At the start of a helix in the acyl carrier protein from Amycolatopsis sits a serine, the residue that carries the phosphopantetheine arm in this protein family. This protein was the target, and the binder was a nanobody modelled over that serine and its neighbours. Every structure and outcome described here was computed, and none was tested by experiment.

Target sequence: MSLTVEKIHADVAELLGCDVAELKPETDLTDLGLDSMRIMGLVEQWRADGADTLEFADLAEQPNLGHWTKILTGNAA

Starting nanobody: QVQLQESGGGLVQAGGSLRLSCAVSGSSFFILDMDWYRQAPGKQRELVASLDFFGGTKYADSVKGRFTITRDNAKNTVYLQMNSLKPEDTAVYYCHAFLLPRRDYRNYADYWGQGTQVTVSS

The two are predicted to dock like this:
Amino acid sequence: MSLTVEKIHADVAELLGCDVAELKPETDLTDLGLDSMRIMGLVEQWRADGADTLEFADLAEQPNLGHWTKILTGNAA
Amino acid sequence: QVQLQESGGGLVQAGGSLRLSCAVSGSSFFILDMDWYRQAPGKQRELVASLDFFGGTKYADSVKGRFTITRDNAKNTVYLQMNSLKPEDTAVYYCHAFLLPRRDYRNYADYWGQGTQVTVSS
């Protein structure tokens, strides 16, 4: 399955055990329990889902969905 | 050749303090997690303190309020400040880390130090 904004949101909500509606683009995901090992889990998962150049630093630099969806969905700008 | 080297162990009286250090040597790494474990004679190794990449900490209930884990990123060193030590804190303390090579962002691995003895006398 290719990565979509919807899948990215669902995967993060499942990982953190929260409702997708709680995930705003600017929310610092570390406030919701994100840690480095969870990021590595997402990197492994999303590489398998087609983001095969994704690296830990790409997600760790800004741990929020606004940033993540831009880098994962081929953000033109 | 990544190595984790603990130091700062020794003999201390009950109520005393020690600071353990764990230095990471080798190639450049992201330090994803740094943990302290301990193992007393005849017991299983147990997690004592954990420090994640974002600075989040976790502690075993038996050490909360007495032990503090910190790091110095410039020195690639993690510390365990141990205050109000009790005889039941006597153990070999091990440093454990998940490290991600900066030049090979795809492969992380866990590493263990050789351990440092802490003995708390009554």

Residues are numbered sequentially along each chain, not by an antibody scheme, and the target's serine is S36. The nanobody met it with loops CDR1 and CDR2, while CDR3 reached the target's M37, M40, R47, E55 and F56. Each trial made a substitution in the incumbent, the best design so far.

## Trial 1: F54I

Our model suggested that F54I greatly hindered recognition of the target. The binder's F54, in CDR2, had nestled among the target's T30, D35, I39, A60 and P63. With isoleucine, no reliable binding arrangement emerged, perhaps because a shorter, branched side chain could not span that pocket. The starting design remained the incumbent.

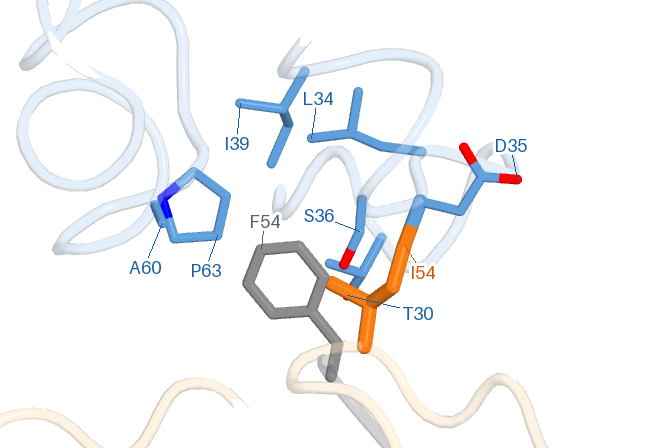
F54I is shown with the old side chain in gray, the new one in orange, and target residues including T30, I39, A60 and P63 in blue. Dashes in these pictures mark polar contacts in a single prediction; some don't hold up in repeat predictions, and the text doesn't count them.

## Trial 2: F54P

After F54P, the binder was predicted to hold the target far more loosely than the incumbent did. The complex again could not be placed with confidence. Proline removes the aromatic ring and also restricts the backbone, and either effect could have been responsible. It was discarded.

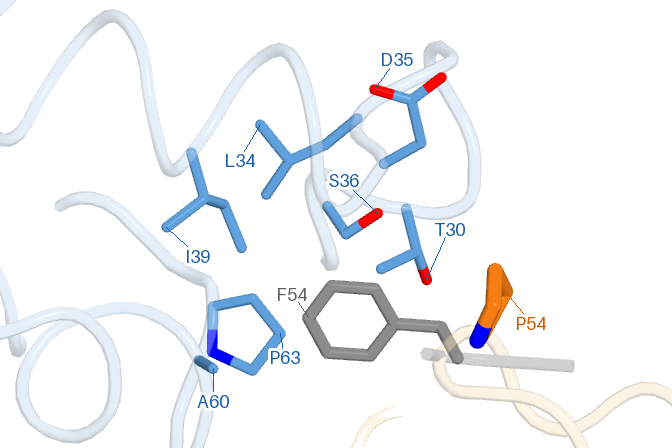
F54P is shown with target residues including T30, D35, I39 and P63.

## Trial 3: L32P

With L32P engineered in, the nanobody was expected to be a much looser partner. Its L32, in CDR1, had touched the target's S36, M40 and F56 and hydrogen-bonded to S36 through its backbone. The variant found no dependable placement and was dropped. Proline may have disturbed both the packing and the backbone geometry behind that bond.

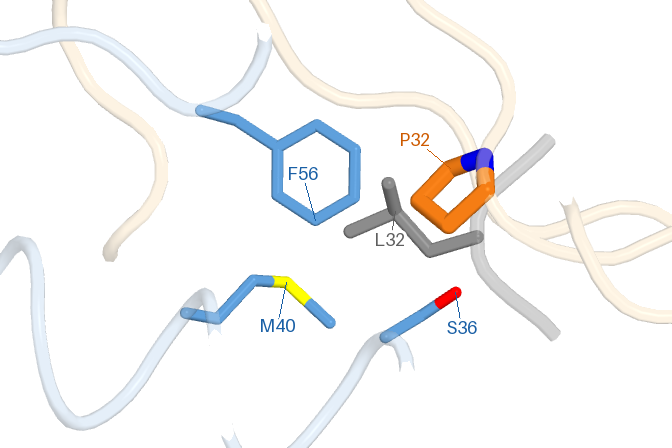
L32P is shown with the target's S36, M40 and F56.

## Trial 4: F53Q

F53Q left the binder's computed hold far looser than the incumbent's. The CDR2 ring had rested against the target's S36 and F56, and with glutamine the binding arrangement became uncertain. A flexible, polar amide was probably a poor replacement for an aromatic surface, and phenylalanine stayed.

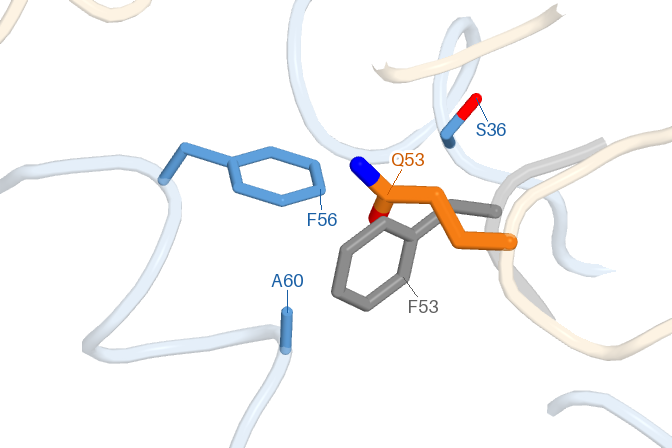
The F53Q variant is laid onto the earlier design's pose, with the target's S36, F56 and A60.

## Trial 5: F30I

Our model suggested that F30I enhanced recognition of the target. The binder's F30, in CDR1, had leaned on the target's A57, whereas isoleucine made no consistent contact. The binder's F53 also lost its contact with the target's S36. These losses did not explain the gain, but F30I became the incumbent.

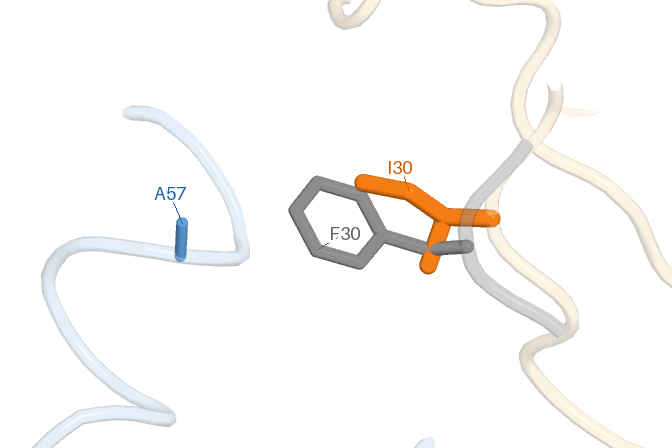
F30I is shown with the target's A57.

## Trial 6: F98R

After F98R, the binder was predicted to hold the target more tightly than the incumbent did. Both side chains at this CDR3 position lay against the target's M37, a reminder that arginine has a hydrocarbon stem capable of packing. The binder's R106 lost a hydrogen bond to the backbone of the target's D52. The contacts gave no clear reason for the improvement, and F30I/F98R went forward.

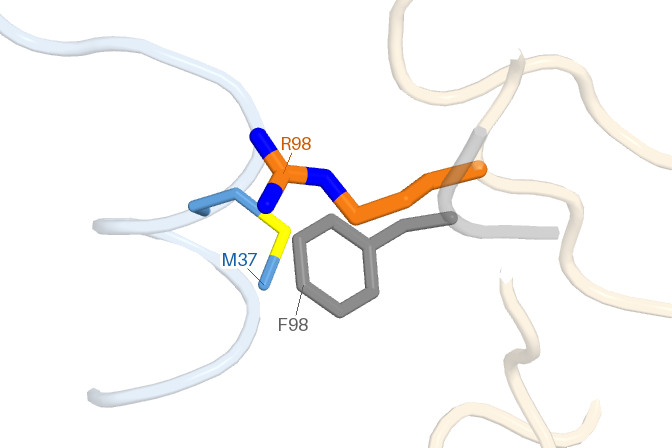
F98R is shown with the target's M37.

## Trial 7: D52N

With D52N engineered into the binder, the target was expected to find it a far looser partner. This CDR2 aspartate had hydrogen-bonded to the target's S36, backbone included, while pressing against the like-charged D35 beside it. Asparagine removed the repulsion, but lost the bonds and only grazed the target's D35. The carboxylate's hydrogen bonds apparently outweighed its electrostatic cost, and aspartate stayed.

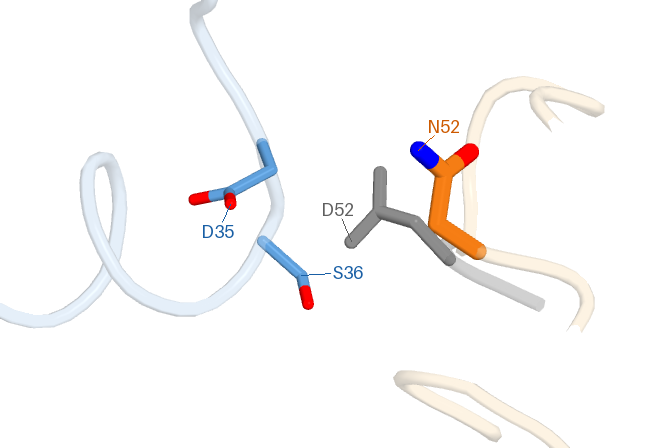
The binder's D52N is shown with the target's D35 and S36.

## Trial 8: F53I

F53I left the modelled hold much looser than the incumbent's. The ring had by now settled against the target's F56 and A60, while isoleucine touched S36 and F56. The binder's L32 lost the target's M40, and the binder's D52 lost its packing on the target's D35 and its bond to the S36 backbone. The ring seemed to help seat its neighbours, and it was retained.

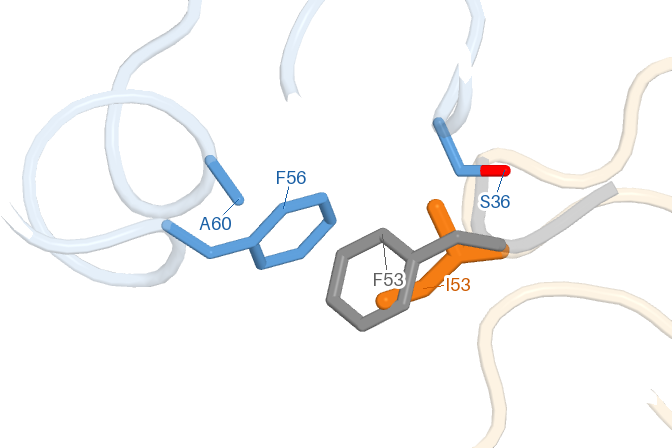
F53I is shown with the target's S36, F56 and A60.

## Trial 9: I30P

Our model suggested that I30P severely hindered recognition. In the current incumbent, the binder's I30 lay against the target's F56, whereas proline made no lasting contact. Since isoleucine had first helped without that contact, a distortion of CDR1 by proline may have mattered more than the lost packing. Isoleucine stayed.

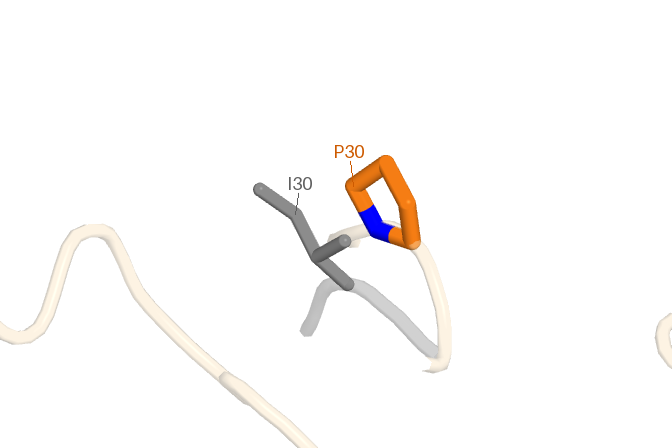
I30P is shown with the old binder laid onto the new pose and no target residue close enough to draw.

## Trial 10: R98Y

After R98Y, the binder was predicted to hold on about as tightly as the incumbent did. Tyrosine kept the contact with the target's M37, as every residue tried here had. Other contacts were reshuffled: the binder's L32 traded packing on the target's S36 for M37, its F54 gained S36, and its D52 lost a bond to that serine. Such shifts may have cancelled out, and arginine was kept.

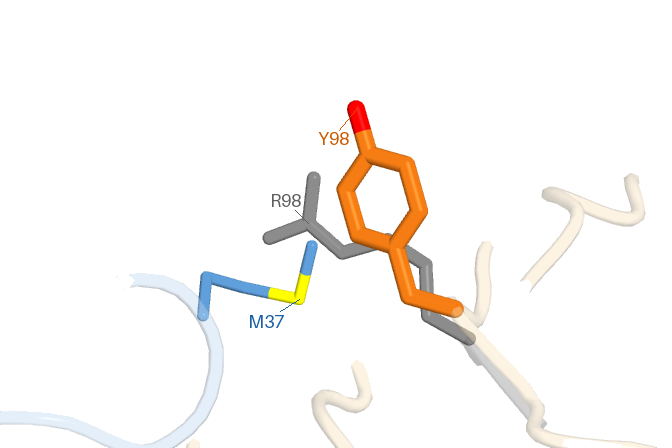
R98Y is shown with the target's M37.

## Trial 11: F54T

With F54T built in, the nanobody was expected to be a far looser partner. The ring had still occupied the pocket running from the target's T30 to P63, and threonine gave no trustworthy complex. A small, polar side chain presumably could not supply enough nonpolar surface. The incumbent stood.

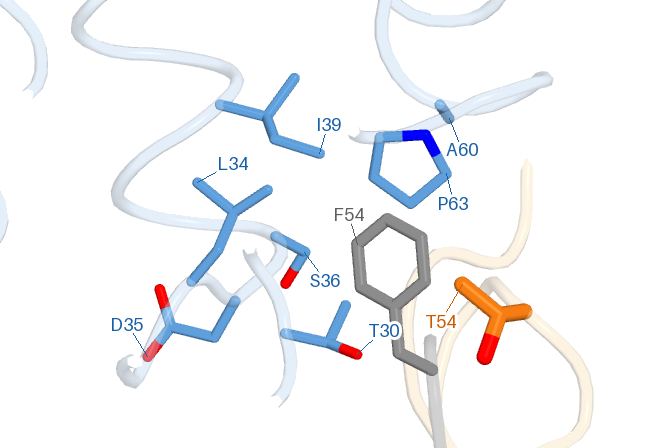
F54T is shown with target residues including T30, I39, A60 and P63.

## Trial 12: R103M

R103M left the predicted hold about as it was. The binder's R103, in CDR3, had only brushed the target's E55 and A57, so there was probably little to lose. Methionine made no persistent contact, while the binder's R106 gained hydrogen bonds to the target's R47 and D52. Arginine was retained.

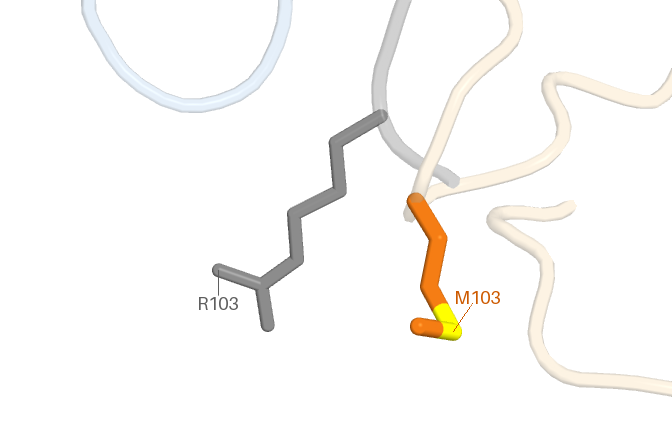
R103M is shown with the old binder laid onto the new pose and no target residue near enough to draw.

## Trial 13: D33E

Our model suggested that D33E had little effect on recognition. The binder's D33, in CDR1, had hydrogen-bonded to the target's S36 in the starting design but now merely skimmed S36 and M37. Glutamate found no regular partner. One little-used acid had apparently replaced another, and the incumbent stood.

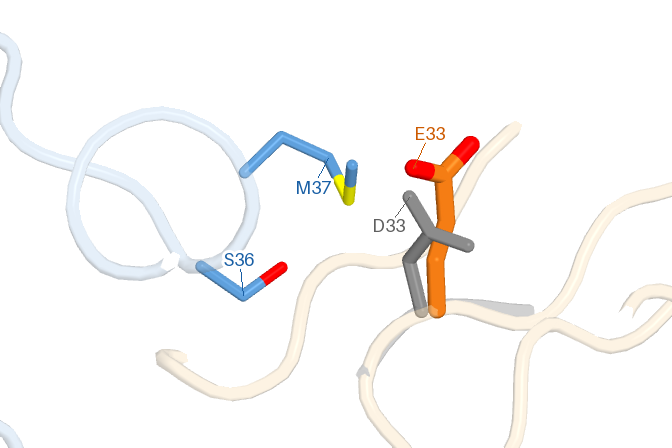
D33E is shown with the target's S36 and M37.

## Trial 14: F54V

After F54V, the binder was predicted to hold the target more loosely than the incumbent did. Valine touched the target's D35, S36 and I39 but did not reach T30, A60 or P63 as the ring had. The binder's F53 also came away from the target's F56 and A60, suggesting that the adjacent rings worked together. Valine was rejected.

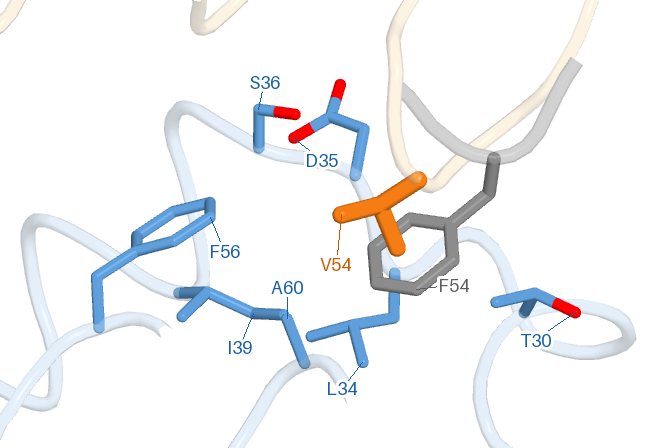
F54V is shown with target residues including D35, S36, I39, F56 and A60.

## Trial 15: Y108R

With Y108R engineered in, the target was expected to find the nanobody a looser partner. This CDR3 position touched the target's M37 before and after, so the contacts did not explain the loss. A flat ring may simply have suited methionine better here than a flexible, charged chain. Tyrosine stayed.

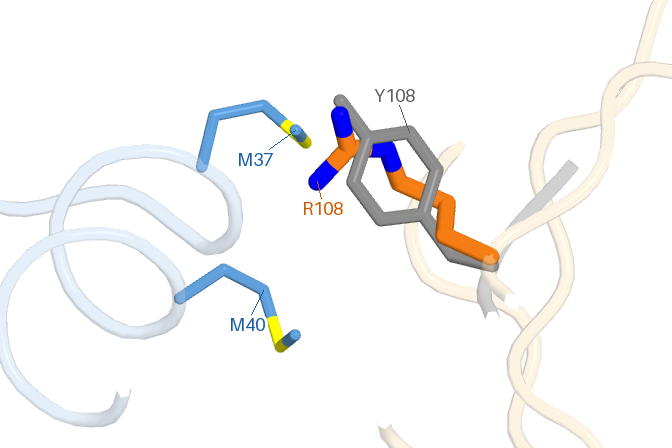
Y108R is shown with the target's M37 and M40.

## Trial 16: D33I

D33I left the computed hold tighter than the incumbent's. Where aspartate had hardly reached the target's S36 and M37, isoleucine packed against M37. A nonpolar side chain probably suited the methionine better than either acid, since charged groups are costly to withdraw from water. F30I/D33I/F98R became the incumbent.

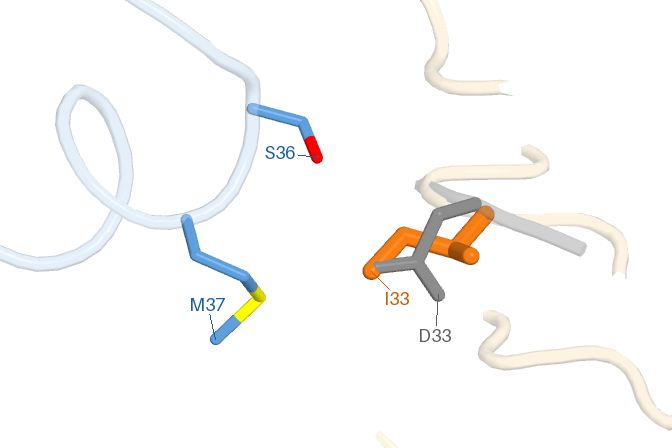
D33I is shown with the target's S36 and M37.

## Trial 17: F29L

Our model suggested that F29L enhanced recognition. Neither side chain at this CDR1 position touched the target consistently. In CDR3, however, the binder's R103 gained salt bridges with the target's E55 and D58 and packing against A57, while the binder's Y105 let go of E55. The benefit was probably indirect, through a shift in how the loops sat. F29L joined the incumbent.

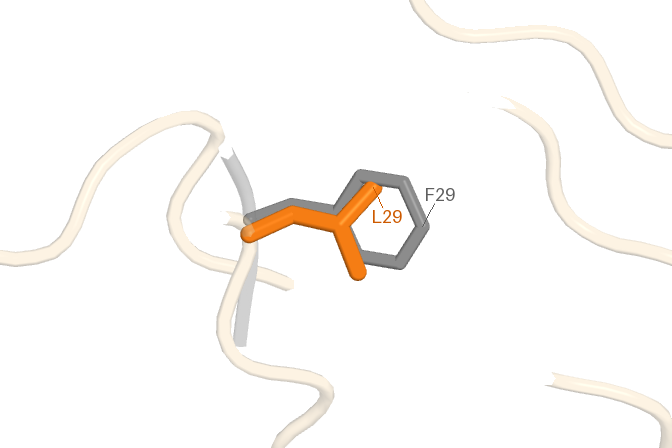
F29L is shown with no target residue close enough to draw.

## Trial 18: R103L

After R103L, the binder was predicted to hold on more loosely than the incumbent did. Arginine had by now formed salt bridges with the target's E55, D58 and E61 and rested on E55 and A57. Leucine kept none of this. The binder's Y105 regained E55, but its R106 lost a backbone bond to the target's R47. Unlike R103M earlier, this substitution removed a well-engaged charge, which likely explained the different outcome. Arginine stayed.

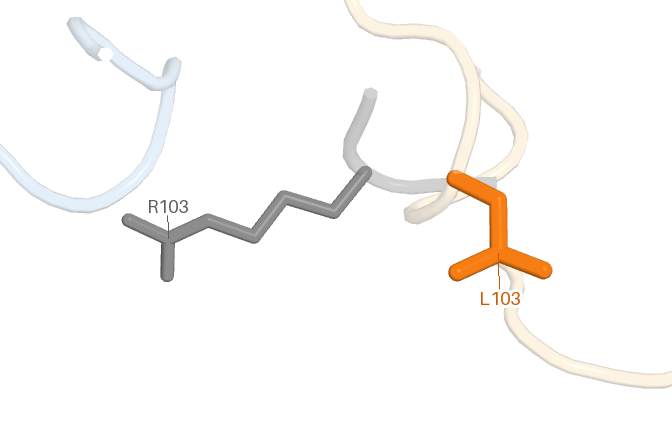
R103L is shown with the old binder laid onto the new pose and no target residue within drawing range.

## Trial 19: L32K

With L32K built in, the nanobody was expected to be a much looser partner. Leucine had still been bonded to the target's S36 and tucked against M40 and F56, whereas lysine yielded no convincing arrangement. Placing a charge on that nonpolar patch was probably too costly, and the substitution was discarded.

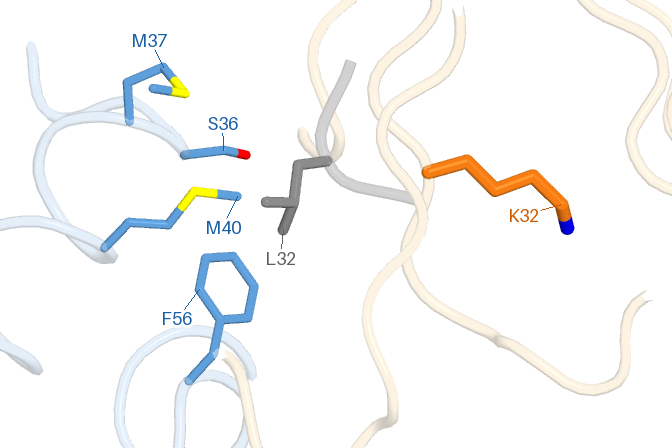
L32K is shown with the target's S36, M37, M40 and F56.

## The best design and what the target favored

The overall best design carried F29L/F30I/D33I/F98R. It was predicted to be a far better binder than the starting nanobody, and its interface was modelled with confidence.

Final sequence: QVQLQESGGGLVQAGGSLRLSCAVSGSSLIILIMDWYRQAPGKQRELVASLDFFGGTKYADSVKGRFTITRDNAKNTVYLQMNSLKPEDTAVYYCHARLLPRRDYRNYADYWGQGTQVTVSS

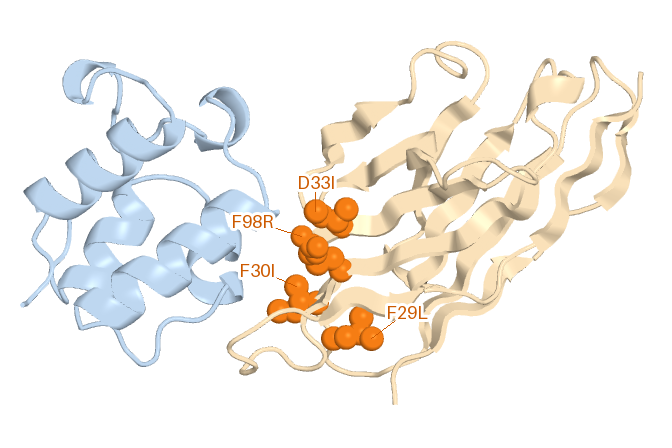
The whole final complex is shown with the target in pale blue, the binder in pale orange, and the side chains that differ from the start as orange spheres.

The predictions favored hydrogen bonds to the target's S36 surrounded by nonpolar packing. The binder's D52 and the backbone of its L32 supplied the bonds, with the leucine side chain covering the target's M40 and F56. Phenylalanine was preferred at binder position 53, against the target's F56 and A60, and at 54, in the pocket formed by the target's T30, D35, I39, A60 and P63.

Around the target's M37, the predictions favored isoleucine over an acid at binder position 33, arginine or tyrosine at 98, and tyrosine over arginine at 108. They favored arginine at binder position 103 once it could reach the target's acidic E55, D58 and E61. Leucine at binder position 29 and isoleucine at 30 did better than phenylalanine, possibly by indirect means.

The changes to avoid in the binder, on these predictions, were smaller or polar replacements for the rings at 53 and 54, proline at 30, 32 or 54, lysine at 32, and asparagine in place of the aspartate at 52.